User: The target is tRNA (adenine22-N1)-methyltransferase from Bacillota.

Target sequence: MIKLSNRLQALFEWCDGEVIADIGCDHGYISLKLAQEKGKKVYACDVAQGPLQRARTLFEKEEADICCLLMNGIVNLPDDVDQILIAGMGGQLMISILEDGKEKASHLQSMILSPHKDAPDLRKYLIDHHFRIVKERTIKEGNHFYPILYVMHGKQERSVLKDYYGYHMIEDEEYKQFVDHEYKKWKALELSVPASQFKEGEKRLKLLEQIRTKRSC

Starting nanobody: DVQLVESGGGLVQPGGSLRLSCAASGFTVSTATMGWFRQAPGKEREFIGTIFRFDGFKWYAVSEKGRFTISRDNSKNTLYLQMNSLRPEDTAVYYCARVDVTPSGTAKMYWGQGTLVTVSS

Modelled complex:
């Protein structure tokens, strides 16, 4: 019996493909729960032998029939995969994986992506490359905030505000806490950094103020 | 009694590398937004970069992007600045700082005493 963290549980709950590849599976906990509790066909994938061996050991112990693949990104993704899950990576690495595996990505029904950094760059990439962020959620885990993106093919109206701070349909309490946390971060620097060196901070504060003002109405 | 003590400065040749340390006491370094600044002779203090409290998000002045890296080691309660590809114009006194924001929105800065870096052939 494996208890998932709040972030991993949210990822598990959003996985709804028929054949799912868990990219960078680490210990394999999500793969295991997907196979056993949702009855999904799962490929547990990693570029490194260590994490993949930990996953294999778990699957053998739990008598789960999950295929483990040693592969880099998604270039060699099996043709029957209709959904990928990528978490525990930075947004720039996710961009690289998607760009290198563009052919494979073009055949996916959906993707679930949870970058631990560079989320704005990832959102910009997705919109520019004919993906649509169907829904997005922010999960607080400890003192950190993690986006989770549900992504399909399609066109989406571009928004600088949403590229930076999310394509949410619902602004729940965790998202409100994330916005307030981000505002305080940039505000702290505004008074201590010369204006000529704070253009990024100015941009971010303006965007965050738009979100906060809209919310107070 | 917040205290910040910089070390690791010295003379280095152009193209060289140097790692500065900032030992913190009176608080846990990961609980505060920390920054690096420098001041060349006759110049105003210049922002280098910051590492934000808790999540560790890093942000650098555009001019220093790619050459300097901020890190922290919570077990040693120490902030670091790794400087690579050093140039004579990097000659300055380097300061670490803790940046707090009061409830009223004003910044409160805690500065170290600085460590001198000289880049000269």
């Amino acid at each position: 019996m494996i208890k998932l963290s709040n972030r991993l549980q949210a990822l598990f709950e959003w996985c709804d493909g028929e054949v799912i590849a868990d990219i960078g599976c680490d210990h394999g906990y999500i793969s295991l729960k997907l196979a056993q509790e949702k009855g999904k066909k799962v490929y547990a994938c990693d570029v490194a032998q260590g994490p993949l061996q930990r996953a294999r050991t778990l699957f053998e112990k739990e008598e789960a029939d999950i295929c483990c693949l040693l592969m880099n990104g998604i270039v060699n993704l099996p043709d029957d995969v209709d959904q990928i899950l990528i978490a525990g990576m930075g947004g720039q690495l996710m961009i690289s994986i998607l760009e290198d595996g563009k052919e494979k990505a073009s055949h996916l029904q959906s993707m679930i992506l949870s970058p631990h950094k560079d989320a704005p760059d990832l959102r910009k990439y997705l919109i520019d490359h004919h993906f649509r962020i169907v829904k997005e959620r922010t999960i607080k885990e400890g003192n950190h905030f993690y986006p989770i993106l549900y992504v399909m093919h399609g066109k989406q109206e571009r928004s600088v505000l949403k590229d930076y701070y999310g394509y949410h349909m619902i602004e729940d309490e965790e998202y409100k806490q994330f916005v307030d946390h981000e505002y305080k971060k940039w505000k702290a620097l505004e008074l201590s950094v010369p204006a000529s060196q704070f253009k990024e901070g100015e941009k971010r504060l303006k965007l965050l103020e738009q979100i906060r003002t809209k919310r107070s109405c | 009694d917040v205290q910040l003590v910089e070390s690791g400065g010295g003379l280095v040749q152009p193209g060289g590398s140097l790692r500065l340390s900032c030992a913190a006491s009176g608080f846990t370094v990961s609980t505060a937004t920390m920054g690096w600044f420098r001041q060349a002779p006759g110049k105003e203090r210049e922002f280098i970069g910051t590492i934000f409290r808790f999540d560790g998000f890093k942000w650098y002045a555009v001019s220093e992007k790619g050459r300097f890296t901020i890190s922290r080691d919570n077990s040693k309660n120490t902030l670091y600045l790794q400087m690579n590809s050093l140039r004579p114009e990097d000659t300055a006194v380097y300061y670490c700082a803790r940046v707090d924001v009061t409830p009223s929105g004003t910044a409160k800065m805690y500065w170290g005493q600085g460590t001198l870096v000289t880049v000269s052939s």

Model: All structures here are predictions, and each binding outcome is computed from them rather than measured.

User: Numbering sequentially along each chain, what does Phe52Tyr do in the nanobody's CDR2?

Model: Predicted binding is weaker, so the starting design remains the parent. Phe52 rests against the target's helical residues Lys185, Trp186 and Leu189. Tyrosine adds only a hydroxyl, but the variant cannot be placed reliably, leaving the cause unclear.

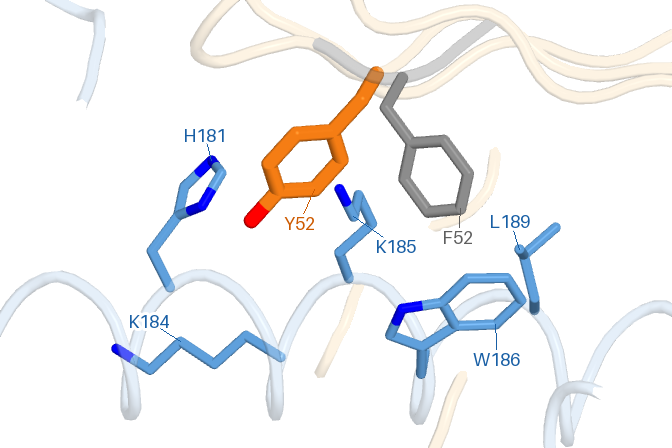
Phe52Tyr, with the old side chain gray, the new one orange and target residues, including Lys185, Trp186 and Leu189, blue. Dashes in these pictures mark polar contacts in a single prediction; the text counts only contacts that most of the models share.

User: What about Asp55Leu in the same loop?

Model: It is predicted to be deleterious. Asp55 forms a salt bridge with target Lys185, despite lying near the negatively charged Glu182. The variant has no dependable pose, but leucine cannot form that bridge, which may outweigh any relief from repulsion.

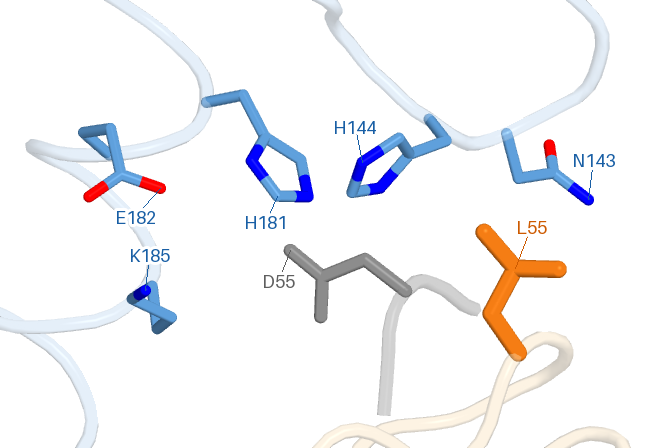
Asp55Leu with target residues including Glu182 and Lys185.

User: And Val99Ile in CDR3?

Model: The modelled interaction gets stronger, and this variant becomes the parent. Valine sits against target Ala188, whereas isoleucine lightly brushes Ala188, Leu189 and Ser192. Its extra carbon may let it cover more of the helix face.

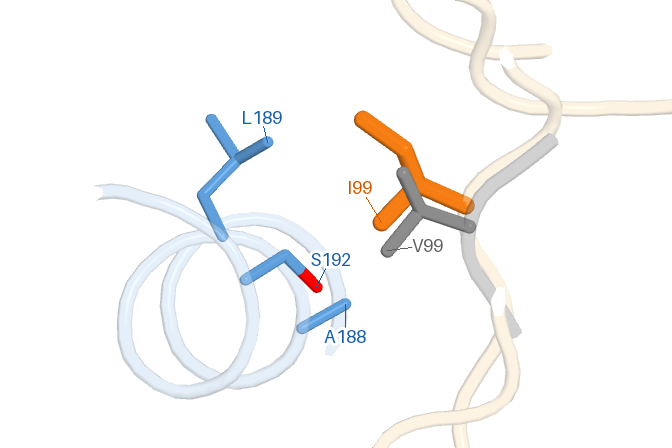
Val99Ile beside target Ala188, Leu189 and Ser192.

User: How does Thr102Asp, also in CDR3, fare?

Model: It underperforms in silico. Neither residue keeps a consistent contact with the target, so the contacts do not explain the loss.

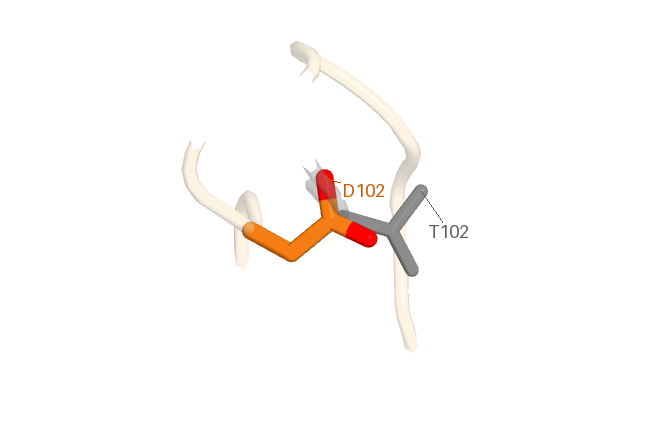
Thr102Asp, with no target residue close enough to draw.

User: What happens with Phe52Arg?

Model: Predicted binding is much weaker. The parent's ring lies against target Lys185 and Leu189, while the arginine variant's placement is uncertain. A flexible, positive side chain is probably a poor replacement for an aromatic ring beside that lysine.

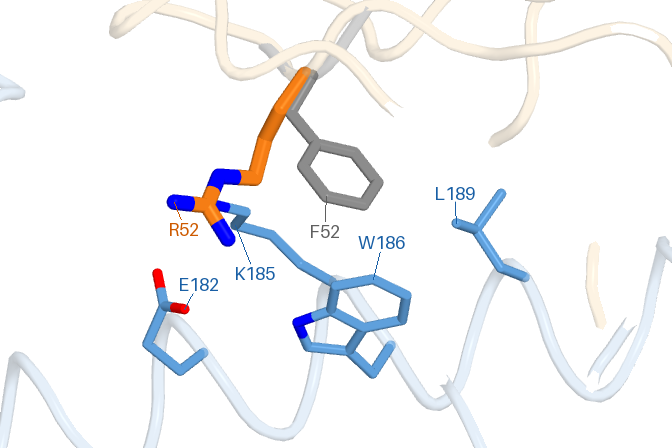
Phe52Arg laid onto the parent's pose, with target Glu182, Lys185, Trp186 and Leu189.

User: And Thr50Ser in CDR2?

Model: This is predicted to destabilize the complex greatly. Thr50 meets target Leu189, and serine keeps its hydroxyl but lacks its methyl group. Lost nonpolar packing is a plausible cause, though there is no trustworthy pose to confirm it.

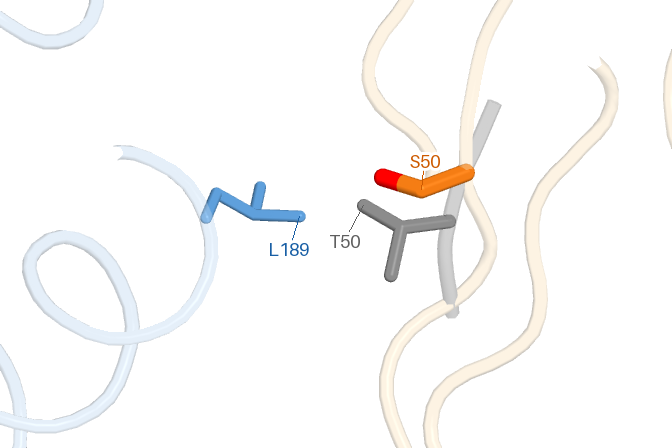
Thr50Ser next to target Leu189.

User: What does Thr106Asp do in CDR3?

Model: The modelled interaction gets weaker. Threonine grazes target Leu191, while aspartate finds no lasting partner. Binder Val101 and Ala107 gain contacts with target Lys184 and Ala188, respectively, but binder Trp59 loses a hydrogen bond to target Glu200, which may contribute to the decline.

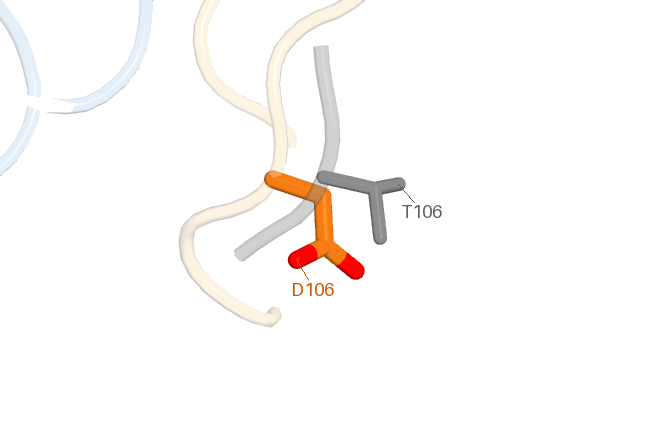
Thr106Asp, with the parent laid onto the new pose and no target residue near enough to draw.

User: And its neighbour, Gly105Ser?

Model: It is predicted to be neutral, so the parent stays. Glycine skims target Leu191, and serine skims Lys187 as well. Binder Phe54, Val101 and Thr106 gain packing while Thr50 loses its contact with target Leu189, changes that may roughly cancel.

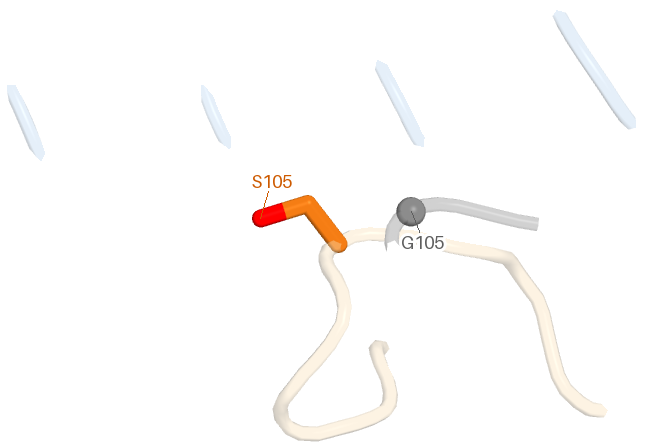
Gly105Ser, with no target residue within drawing range.

User: What about Phe52Glu?

Model: The variant underperforms badly in silico. Its position on the target is unresolved, but the ring that met target Lys185 and Leu189 is gone. Offering the lysine an opposite charge apparently cannot replace aromatic packing.

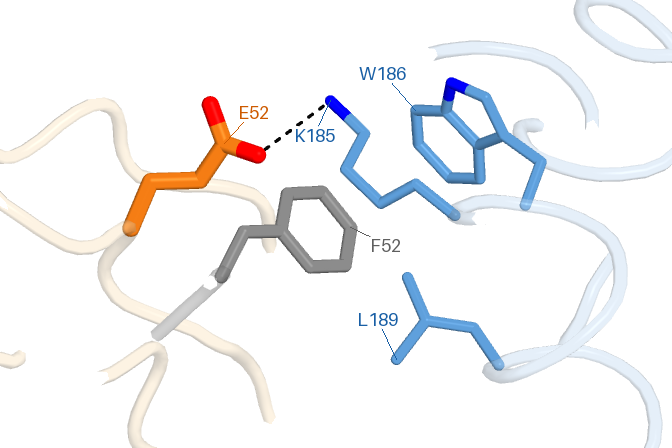
Phe52Glu with target Lys185, Trp186 and Leu189.

User: How does Met109Ser in CDR3 compare?

Model: It is predicted to stabilize the complex and joins Ile99 in the parent. Methionine leans against target Ser192, whereas serine hydrogen-bonds to it. A small polar partner may suit that residue better, even though binder Phe57 loses contact with target Trp186.

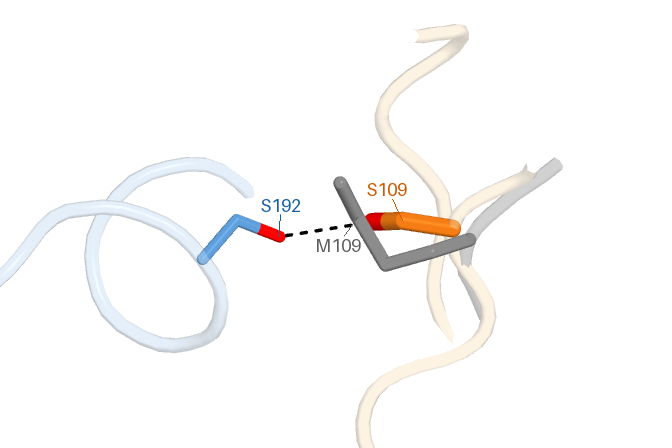
Met109Ser beside target Ser192.

User: What about Phe52Tyr and Arg53Trp together in CDR2?

Model: Predicted binding is stronger, and both are carried forward. Phe52 contacted target Lys185, Trp186 and Leu189; Tyr52 keeps Lys185 and hydrogen-bonds to the backbone and side chain of target His181. Arg53 had no stable partner, but Trp53 rests on His181. Binder Phe54 also gains a backbone hydrogen bond to target Asn143 and packing against Phe145 and His181.

Tyrosine alone was unfavorable in the starting design, so tryptophan may help seat it. This variant cannot separate their contributions, however, and the parent has changed too.

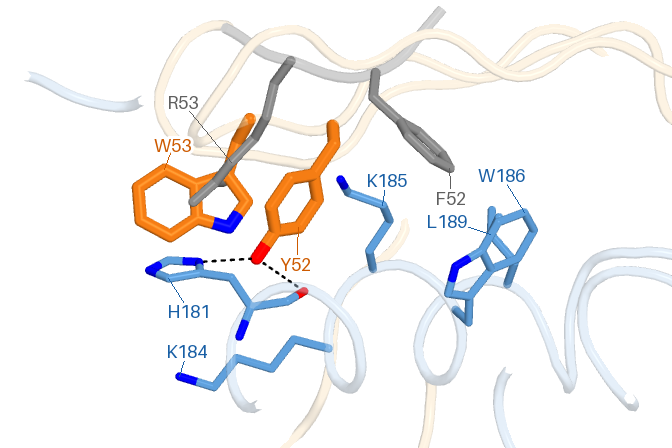
Phe52Tyr and Arg53Trp with target residues including His181 and Lys185.

User: What does Asp55Trp do?

Model: It is predicted to be strongly deleterious. Tryptophan reaches target His144, Phe145 and Phe178 but gives up the Lys185 salt bridge. Hydrogen bonds from binder Tyr52 to target His181 and from the Phe54 backbone to target Asn143 are also lost, suggesting that the bulky ring displaces the loop.

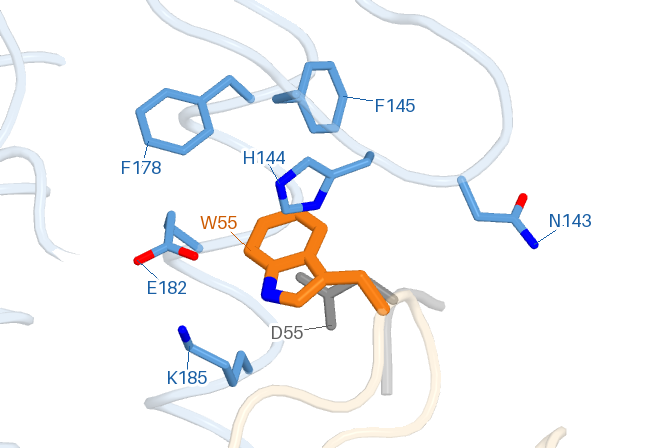
Asp55Trp with target residues including His144, Phe145, Phe178 and Lys185.

User: And Asp100Phe in CDR3?

Model: Predicted binding weakens. Neither side chain engages the target steadily, so the effect may be indirect. Despite some new packing elsewhere, binder Phe47 loses its backbone hydrogen bond to target Gln197, while binder Phe57 and Trp59 lose target Trp186 and Phe198, respectively.

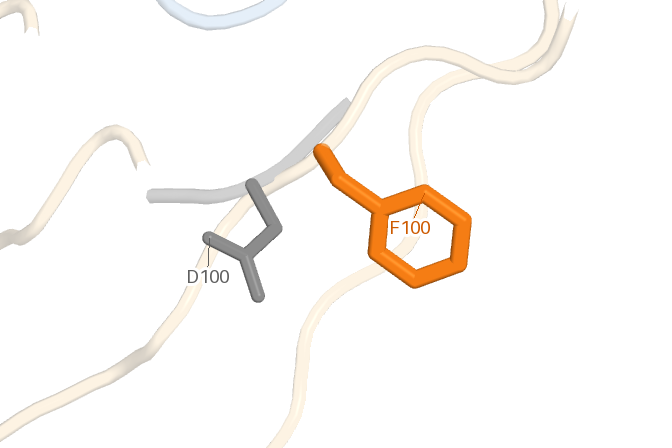
Asp100Phe, with no target residue near enough to show.

User: How about Ala107Lys in that loop?

Model: It underperforms the parent in silico. Both residues contact target Leu191, but other contacts shift. Binder Thr50 trades target Leu189 for Ser192, and framework residues Phe37 and Phe47 lose, respectively, packing on target Ser192 and the hydrogen bond to Gln197. The longer side chain may nudge the nanobody out of position.

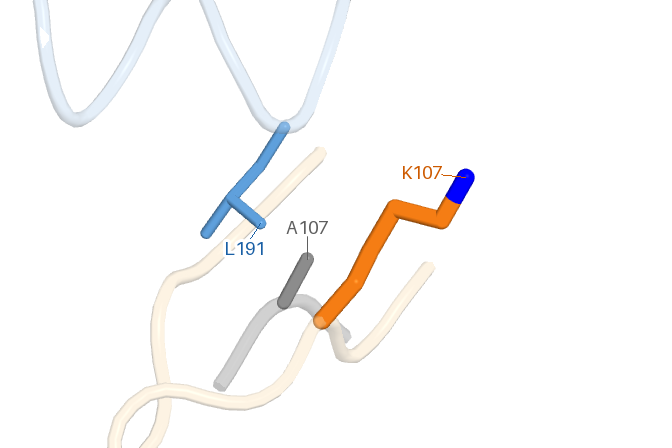
Ala107Lys beside target Leu191, with the parent laid onto the new pose.

User: What happens with Tyr52Arg?

Model: The modelled interaction gets far weaker. Tyrosine hydrogen-bonds to target His181 and lies against Lys185, whereas arginine yields no reliable arrangement. As with the earlier charged replacements, losing the ring is a likely cause.

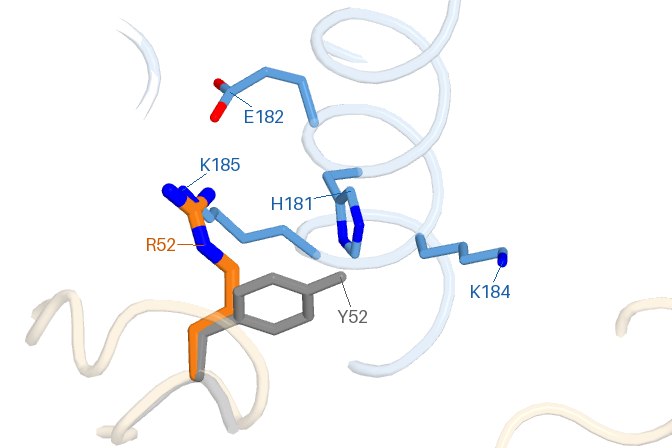
Tyr52Arg laid onto the parent's pose, with target His181, Glu182, Lys184 and Lys185.

User: And Asp55Asn?

Model: This substitution is predicted to destabilize the complex. Asparagine makes only glancing contact with target Asn143 and His144, and the Lys185 salt bridge disappears. Because it is nearly aspartate's size, the loss points to charge, consistent with the leucine and tryptophan results.

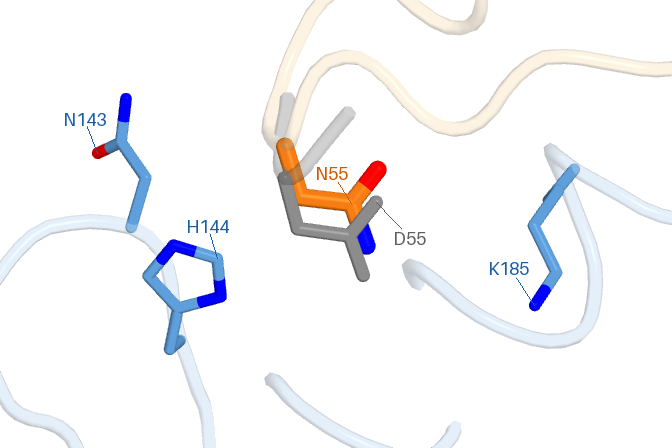
Asp55Asn with target Asn143, His144 and Lys185.

User: What does Tyr52Phe do, with Trp53 retained?

Model: Predicted binding is much weaker, so Tyr52 stays. Phenylalanine still meets target Lys185 but lacks the hydrogen bonds to His181. This isolates the hydroxyl, which appears important in this parent although adding it hurt the starting design.

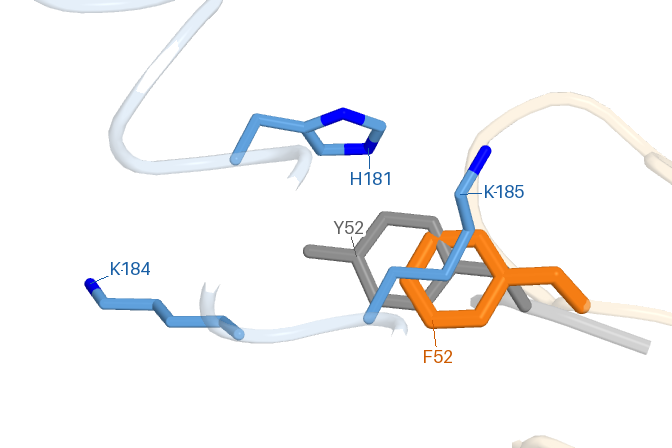
Tyr52Phe with target His181, Lys184 and Lys185.

User: Which design comes out best overall?

Model: The one combining Phe52Tyr, Arg53Trp, Val99Ile and Met109Ser. It far outperforms the start in silico, with moderate confidence in its predicted interface.

Final sequence: DVQLVESGGGLVQPGGSLRLSCAASGFTVSTATMGWFRQAPGKEREFIGTIYWFDGFKWYAVSEKGRFTISRDNSKNTLYLQMNSLRPEDTAVYYCARIDVTPSGTAKSYWGQGTLVTVSS

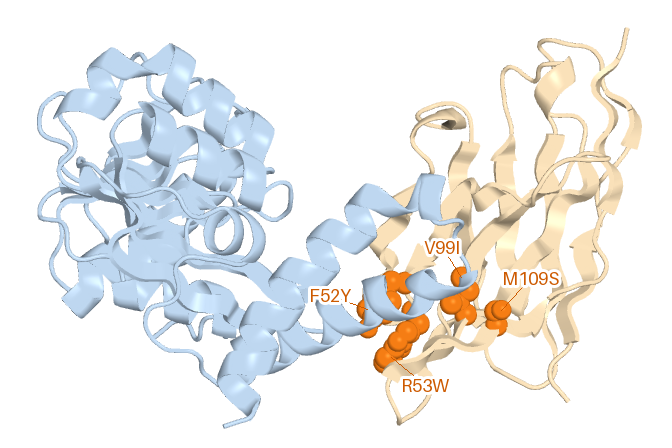
The final complex, with the target pale blue, the binder pale orange and side chains that differ from the start as orange spheres.

User: What does this target want from a binder?

Model: The predictions favor an aromatic CDR2 against the target's helical surface around His181 to Leu189. That means hydrogen-bonding Tyr52 paired with Trp53 at target His181, Phe54 reaching target Asn143 and Phe145, and Phe57 and Trp59 covering target Trp186. They also favor a negative Asp55 for target Lys185 and methyl-bearing Thr50 near target Leu189.

In CDR3, they favor nonpolar Ile99 by target Ala188, which binder Val101 also contacts, and small Ala107 at target Leu191. Serine is preferred to methionine at binder position 109, although its hydrogen bond is not evident in the final model. Framework Phe37 and Phe47 extend the interface to target Ser192, Val193 and Gln197.

The predictions argue against charge at binder position 52, removing the charge at 55, trimming Thr50 or putting lysine at 107. Positions with little direct contact also need care, since phenylalanine at 100 and aspartate at 102 or 106 each weaken predicted binding.